User: The target is a single-stranded DNA-binding protein from Kocuria.

Target sequence: MHYLGGIVNFTPASFAGFLGSEPTVRHTNSGRTVTRLRVGVTSEYRDSAGEIRQRDTLWITCEAWGDFAERLGELSKGDPFVGIGEWRQSNWEDEQGKERSSRFVYLTGGGLNLAFGRSSAQDNTEADEEETDSPGSSTDDEQENPL

Starting antibody Fv, numbered sequentially along each chain: VH: EVQLQESGPSLVKPSQTLSLTCSVTGDSISLGKFSWIRKFPGNKLEYMGYIAVSGNTYYHPSLKSRISITRDTSKNQYYLQLNSVTTEDTATYYCARDNMGYWGQGTSVTVSS VL: DIVLTQSPATLSVTPGDSVSLSCRASQSVGEQLHWYQQKSHESPRLLIKYATVLASGIPSRFSGSGSGTDFTLSINSVETEDFGMYFCQQTLSRPSTFGGGTKLEIK

Modelled complex:
Amino acid sequence: MHYLGGIVNFTPASFAGFLGSEPTVRHTNSGRTVTRLRVGVTSEYRDSAGEIRQRDTLWITCEAWGDFAERLGELSKGDPFVGIGEWRQSNWEDEQGKERSSRFVYLTGGGLNLAFGRSSAQDNTEADEEETDSPGSSTDDEQENPL
Amino acid sequence: EVQLQESGPSLVKPSQTLSLTCSVTGDSISLGKFSWIRKFPGNKLEYMGYIAVSGNTYYHPSLKSRISITRDTSKNQYYLQLNSVTTEDTATYYCARDNMGYWGQGTSVTVSS
Amino acid sequence: DIVLTQSPATLSVTPGDSVSLSCRASQSVGEQLHWYQQKSHESPRLLIKYATVLASGIPSRFSGSGSGTDFTLSINSVETEDFGMYFCQQTLSRPSTFGGGTKLEIK
Repeated sequence: MHYLGGIVNFTPASFAGFLGSEPTVRHTNSGRTVTRLRVGVTSEYRDSAGEIRQRDTLWITCEAWGDFAERLGELSKGDPFVGIGEWRQSNWEDEQGKERSSRFVYLTGGGLNLAFGRSSAQDNTEADEEETDSPGSSTDDEQENPL
Repeated sequence: EVQLQESGPSLVKPSQTLSLTCSVTGDSISLGKFSWIRKFPGNKLEYMGYIAVSGNTYYHPSLKSRISITRDTSKNQYYLQLNSVTTEDTATYYCARDNMGYWGQGTSVTVSS
Repeated sequence: DIVLTQSPATLSVTPGDSVSLSCRASQSVGEQLHWYQQKSHESPRLLIKYATVLASGIPSRFSGSGSGTDFTLSINSVETEDFGMYFCQQTLSRPSTFGGGTKLEIK
């Protein structure tokens, strides 16, 4: 085999959306900060009648570590977010021995999406009305060990 | 070092609007989440709401119909407006930077005829 | 709303004693639980963030433990400057909520 030095398997991620919940911050036994974000990506299209419609929300679970994680903890539900990183999967067994998995983005960069800036619509009470729009909460979006 | 200071009236009449200012130094209000918290007689604390880094706001459901939190990034100030106050709104009001433990000194507001 | 119940309401101790203050959440808040001290005529001071992390400038005699629903603030060898009110706060779920407080008093 003479394939050398090339890019091997990886799955880069980049996305723009909105935080669907408050950041969840925790600390490991060694004191490292870990922040999880749940980012909703809802795109629009124009239907055949010319009406603007929304696609189903793609929910992206994100994780960040260290000082970056601490800074991400400053964000709030409803904040516009842009993220970059790598898709990863965690696998585990639950209490019943059933194999479980979840996909997430390991963030290497991201922050407030300034393209939305100081939206006055975001100053409205609709940020409070943002249910987690996902009918598939954390357990429903993830197939049992699909991979 | 981050410092916050509340300013505004100490006495407001019922049915009027309570307006408070928080002046922030040592940090930009556009880079953090800033909140209003009040302490009632009897030491009960209530989180009233915040203005997020994005400028989005969140209000406690019990206050949503009469509260407004805004900011002026050029002055590094953010504001509380509470409409239609009653004697039940008598409290010490604090501005705070969430998740960092920086609180203002607090300002006592009495709502009385 | 997530209710935080602090106990005891009042704790009377002699300087040098070690004490524990309890905060119990009505549902899990993970590690999104913070502890504050408020002395008379002062604003609240952050002691512990995220259940276990000592805030900057806070003496090491303070420590926090717990996760989920049961949390403890511990003070090793109480000093006279430590008496005052202690509050817990959860920041997992909006609205953020505070406990009713524990008064730590000398004697």

All structures and mutation effects here are inferred from computed predictions rather than measured.

In which direction does VH Y50K/VL L92K push binding?

Model: Downward, by prediction. VH Y50 in CDR-H2 hydrogen-bonds to target E22 and rests against S76, while VL L92 in CDR-L3 only grazes target E22 and T24. Lysine might seem to suit a glutamate, but the variant has no reliable modelled pose, so neither mutation can be singled out.

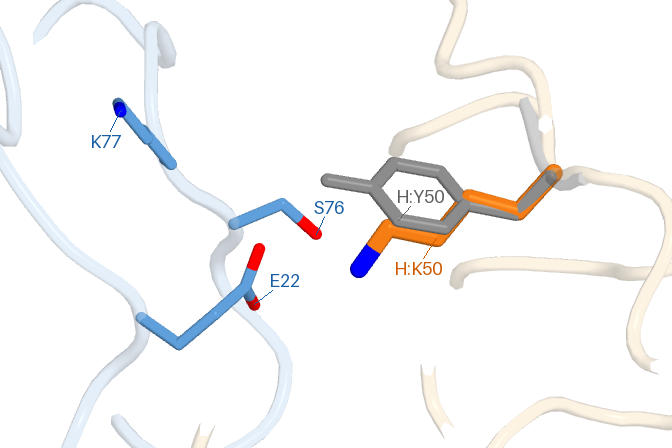
VH Y50K is overlaid on the parent pose near target E22, S76 and K77, with the old side chain gray, the new one orange and target residues blue. In every panel, a dashed line is a polar contact in that particular model; the text goes by what most predictions agree on, which may be fewer bonds.

User: True or false: VH N56T/N99S would favor binding.

Model: False; predicted binding falls sharply. VH N56 in CDR-H2 skims target G78 and D79, and VH N99 in CDR-H3 hydrogen-bonds to the backbone of target G73. The variant cannot be placed with confidence, leaving the cause open.

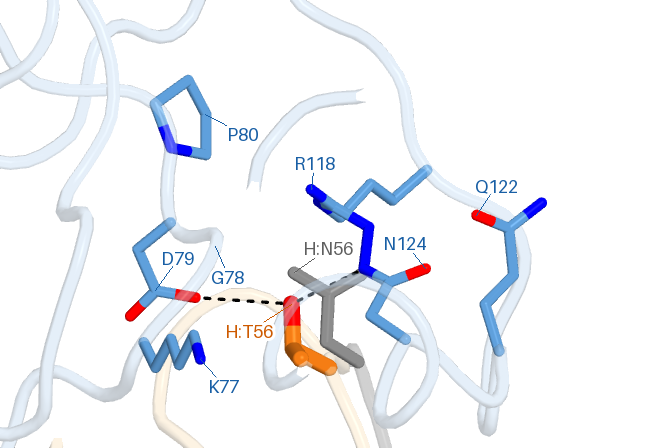
VH N56T is shown near target G78, D79 and P80.

User: Is VH V53M/N99P a better binder than the parent sequence?

Model: Yes, it is predicted to be, and it becomes the parent sequence. In CDR-H2, VH V53 hardly reaches target E74 and L112, whereas the longer methionine packs against E74 and L75. VH P99 gives up the hydrogen bond to target G73 and lies against E74. Added packing plausibly outweighs that bond, though the mutations' shares are unknown.

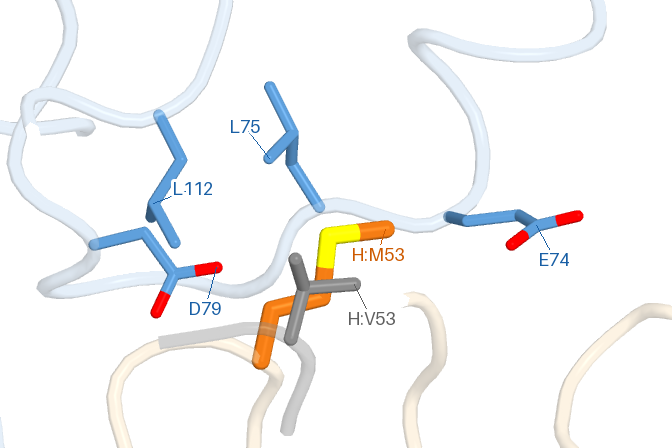
VH V53M is shown with target E74, L75, D79 and L112.

User: With VL E31D/Y50K, would you call the result stronger or weaker?

Model: Much weaker, in the prediction. VL E31 in CDR-L1 only brushes the target's V25–H27 strand, but VL Y50 in CDR-L2 packs against V25 and H27. Losing that broad ring may be costly, although no dependable pose emerges to confirm it.

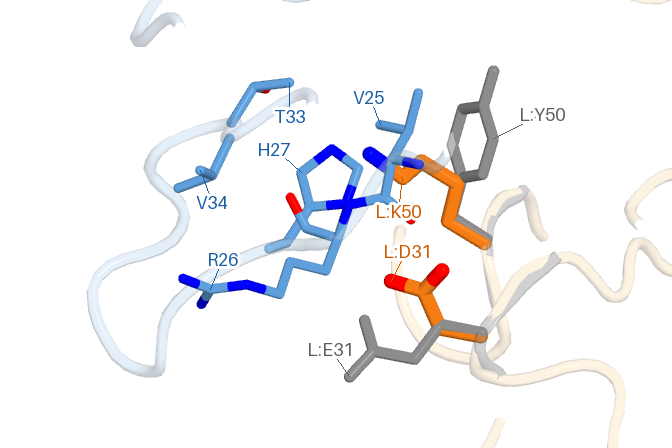
VL E31D/Y50K is overlaid on the parent pose beside target V25, R26 and H27.

User: Is VH Y50F/P99A worth pursuing for binding?

Model: No, it is expected to bind worse. VH F50 still meets target S76 but lacks the hydroxyl that bonded to E22, and VH A99 retains little of proline's contact with target E74. The pose shifts: VH K33 gains a backbone hydrogen bond with target E74 but leaves S76, and VL Q32 loses its packing on target T24. Either mutation could contribute.

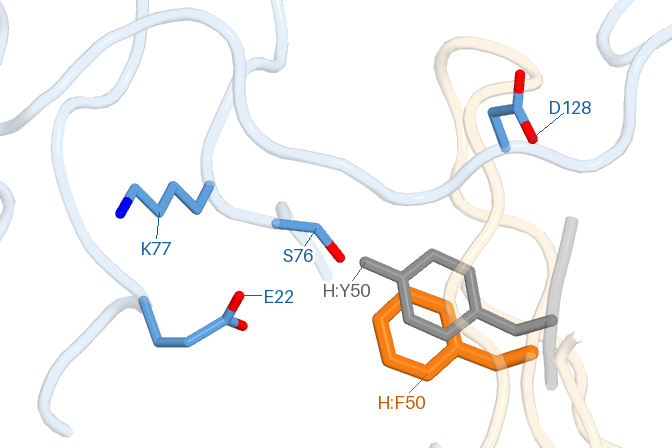
VH Y50F is shown near target E22, S76 and K77.

User: Where does VH S54Y/R97K land relative to the parent sequence?

Model: Below it in predicted binding. VH S54 in CDR-H2 hydrogen-bonds to target D79 and touches L112; tyrosine instead lies against P80, F116 and G117. In CDR-H3, VH K97 preserves arginine's salt bridge to target E74. The loss of serine's fit is the more visible suspect, but it isn't isolated.

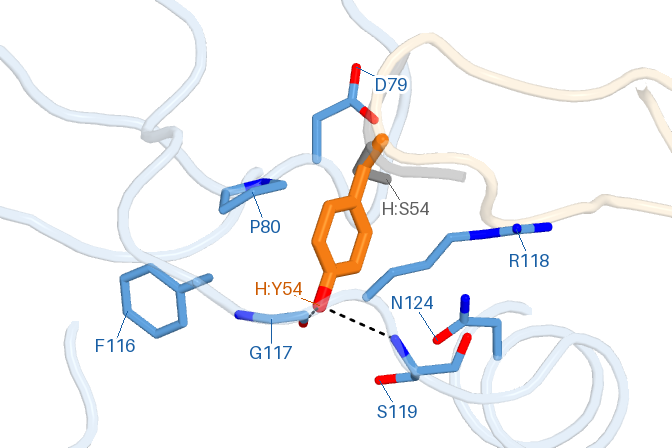
VH S54Y is shown with target D79, P80, F116 and G117.

User: Which way does VH T57H/M100R move binding?

Model: Upward, as modelled, making this the new parent sequence. VH T57 in CDR-H2 scarcely meets the target's acidic tail, while histidine hydrogen-bonds to the backbone of T125 and A127 and packs against T125 and E126. In CDR-H3, VH R100 keeps methionine's packing on target E74 and adds a salt bridge to it. Both could help.

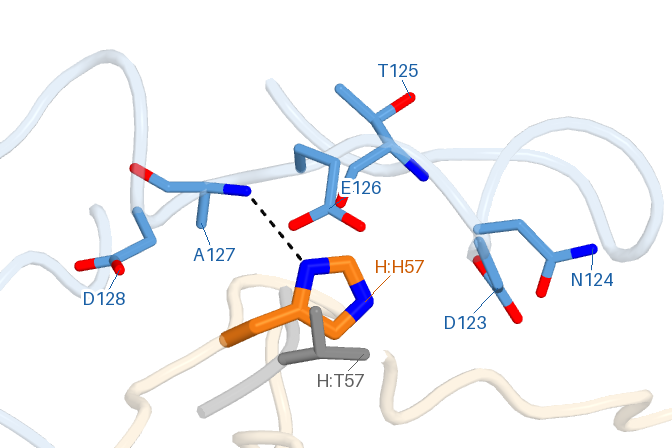
VH T57H is shown beside target T125, E126 and A127.

User: True or false: VH Y50V/VL S93H would favor binding.

Model: False; the prediction is weaker binding. VH V50 loses tyrosine's contacts with target E22 and S76, and VL position 93 in CDR-L3 makes no consistent contact before or after. The pose moves, giving VH K33 and VL Q32 hydrogen bonds to the target backbone but costing their neighbors in the interface: VL R94 stops packing on target E22, and VH K33 itself stops packing on S76. The missing tyrosine is the likelier cause.

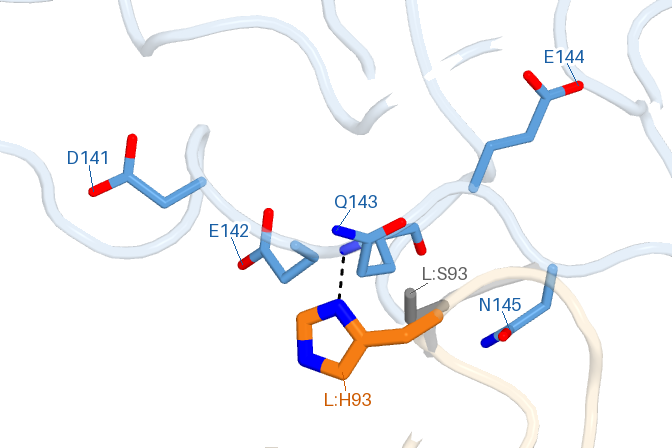
VL S93H is shown near target D141–N145, with the parent overlaid on the variant's pose.

User: Does VH A52S/H57D make a better binder than the parent sequence?

Model: No, a poorer one is predicted. In CDR-H2, VH S52 turns a glancing contact into a hydrogen bond with target D79, and VH S54 picks up target P80. However, VH D57 loses histidine's backbone bonds and packing. It also puts negative charge near target E126 and D128, which probably suits that stretch poorly.

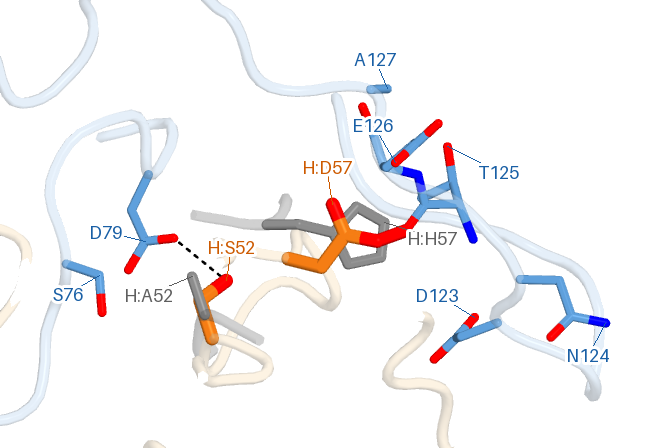
VH A52S/H57D is shown with target S76, D79 and T125–A127.

User: Would VH S54H/VL Y50F give a stronger or weaker binder?

Model: A far weaker one, according to the prediction. VH H54 keeps the hydrogen bond to target D79 and adds packing on D79 and P80. VL F50 packs against target V25 and H27 as tyrosine did. Only VL Q32's packing on target T24 disappears, so the contacts don't explain a drop this large.

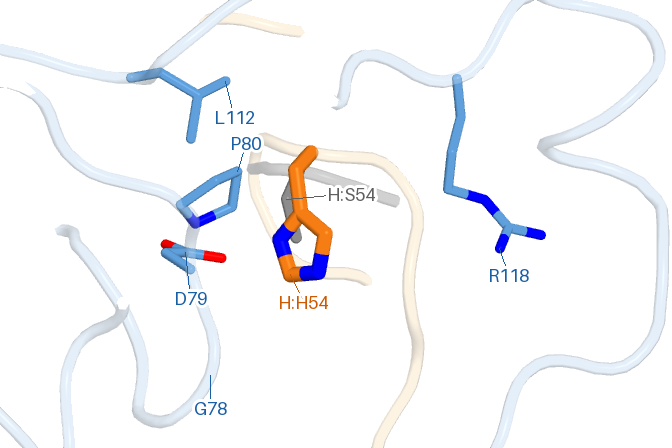
VH S54H is shown near target D79, P80 and L112.

User: Is VL E31Y/V53A worth pursuing?

Model: Yes, its predicted binding is better, and it takes over as the parent sequence. VL Y31 packs against target R26, as glutamate did, and VL A53 in CDR-L2 keeps valine's contact with target H27. Elsewhere, VL R94 gains a salt bridge to target E129. An aromatic face can suit arginine, and removing glutamate may help against an acidic target, but both reasons are inferences.

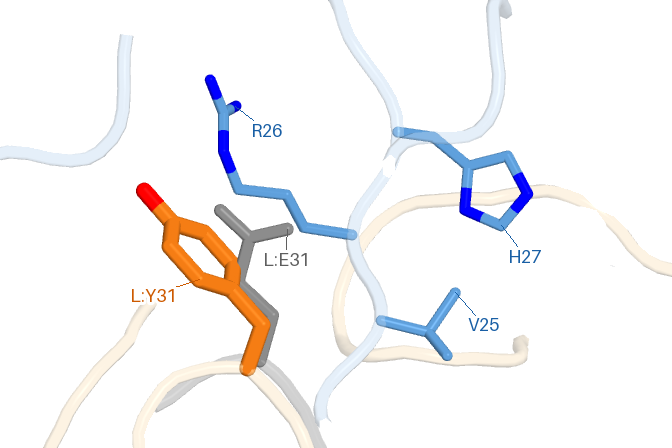
VL E31Y is shown beside target V25, R26 and H27.

User: Where does VH A52G/Y58F stand against the parent sequence?

Model: Lower in predicted binding. VH position 52 touches the target only lightly either way. VH Y58 in CDR-H2 packs against target E129, but phenylalanine merely grazes D128, and VL R94 loses its bridge to E129. VH M53 gains target L112 and VH N56 bonds to target D79, apparently too little to compensate.

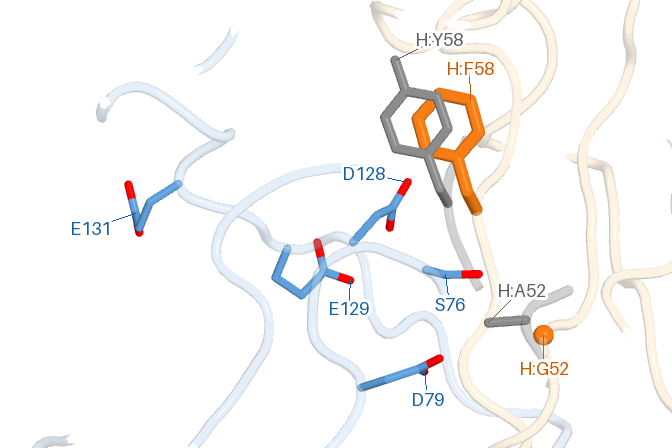
VH A52G/Y58F is shown with target S76, D79, D128 and E129.

User: In which direction does VH P99R/R100Y push binding?

Model: Neither; predicted binding stays about level, and the parent sequence is kept. VH R99 retains packing on target G73 and E74, adding a salt bridge and a backbone hydrogen bond to E70. VH Y100 still packs on target E74 and removes a like charge near R71, but forfeits the E74 bridge. VH Y58 and VL R94 also lose target E129. Gains and losses seem to cancel.

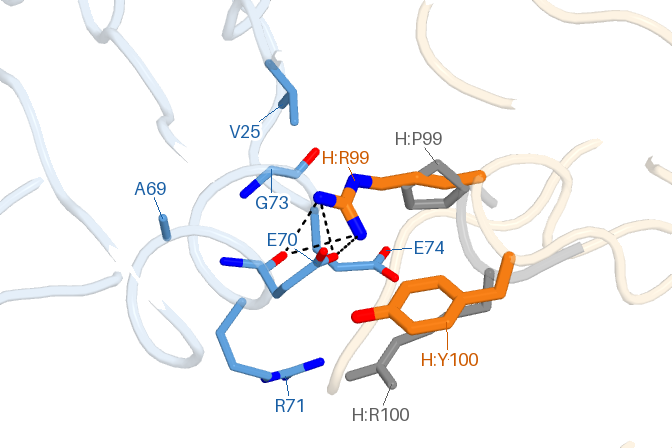
VH P99R/R100Y is shown with target E70, R71, G73 and E74.

User: True or false: VH S54Q/Y59L would favor binding.

Model: False; it is predicted to bind worse. VH Q54 trades serine's contacts with target D79 and L112 for packing on P80. VH L59 in CDR-H2 just reaches target E126, where tyrosine had no stable contact. VH H57 gains a bond to target E126 and VH M53 meets L112, but VH Y58 leaves target E129. A larger residue may fit position 54 poorly.

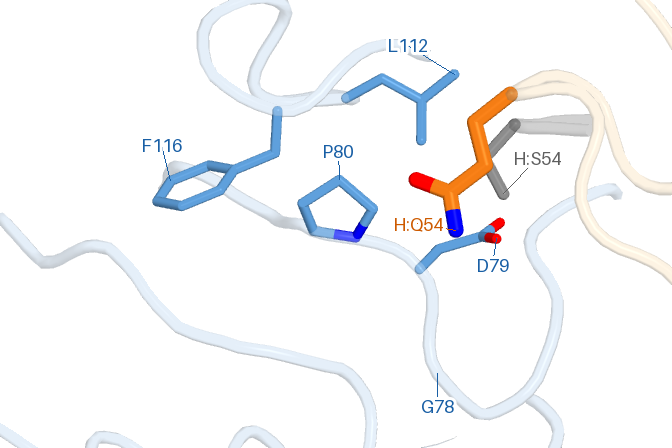
VH S54Q is shown near target D79, P80 and L112.

User: Which design comes out best, and what does this target want?

Model: The best carries VH V53M/T57H/N99P/M100R and VL E31Y/V53A. It is predicted to bind far better than the start, with a confidently modelled interface.

Its sequence is: VH: EVQLQESGPSLVKPSQTLSLTCSVTGDSISLGKFSWIRKFPGNKLEYMGYIAMSGNHYYHPSLKSRISITRDTSKNQYYLQLNSVTTEDTATYYCARDPRGYWGQGTSVTVSS VL: DIVLTQSPATLSVTPGDSVSLSCRASQSVGYQLHWYQQKSHESPRLLIKYATALASGIPSRFSGSGSGTDFTLSINSVETEDFGMYFCQQTLSRPSTFGGGTKLEIK

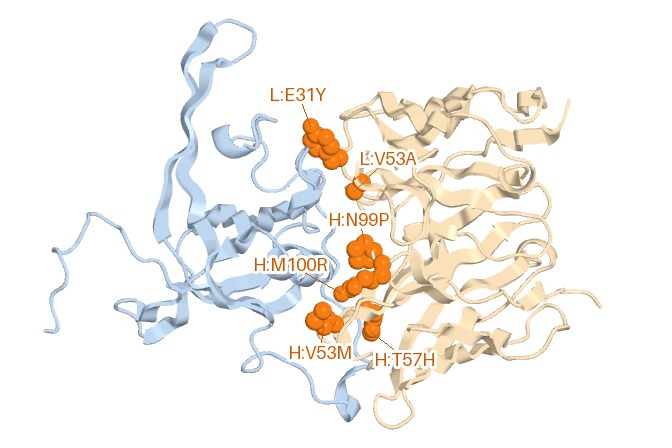
The final complex shows the target in pale blue and the binder in pale orange, with side chains that differ from the start as orange spheres.

The predictions favor positive side chains facing the target's glutamates: VH K33 and VL R94 at E22, VH R97 and R100 at E74, VL K49 at E70, VH K64 at E126, and VL R94 again at E129.

They also favor packing around target G73–L75, supplied by VH M53 and P99, although arginine at 99 is tolerated alongside tyrosine at 100. The target's T24–H27 strand suits the aromatic VL Y31 and Y50, polar Q32 and small A53. VH Y50 offers a ring to target S76 and a hydroxyl to E22, small VH S54 bonds to target D79, and VH Y58 covers target E129. VH H57 arrives with a predicted gain, though its tail contacts are not prominent in the final model.

The predictions argue against replacing either Y50 or VH Y58, enlarging VH S54, or putting an acid at VH 57. Because every mutation is tested with a partner, these single-position preferences remain inferences.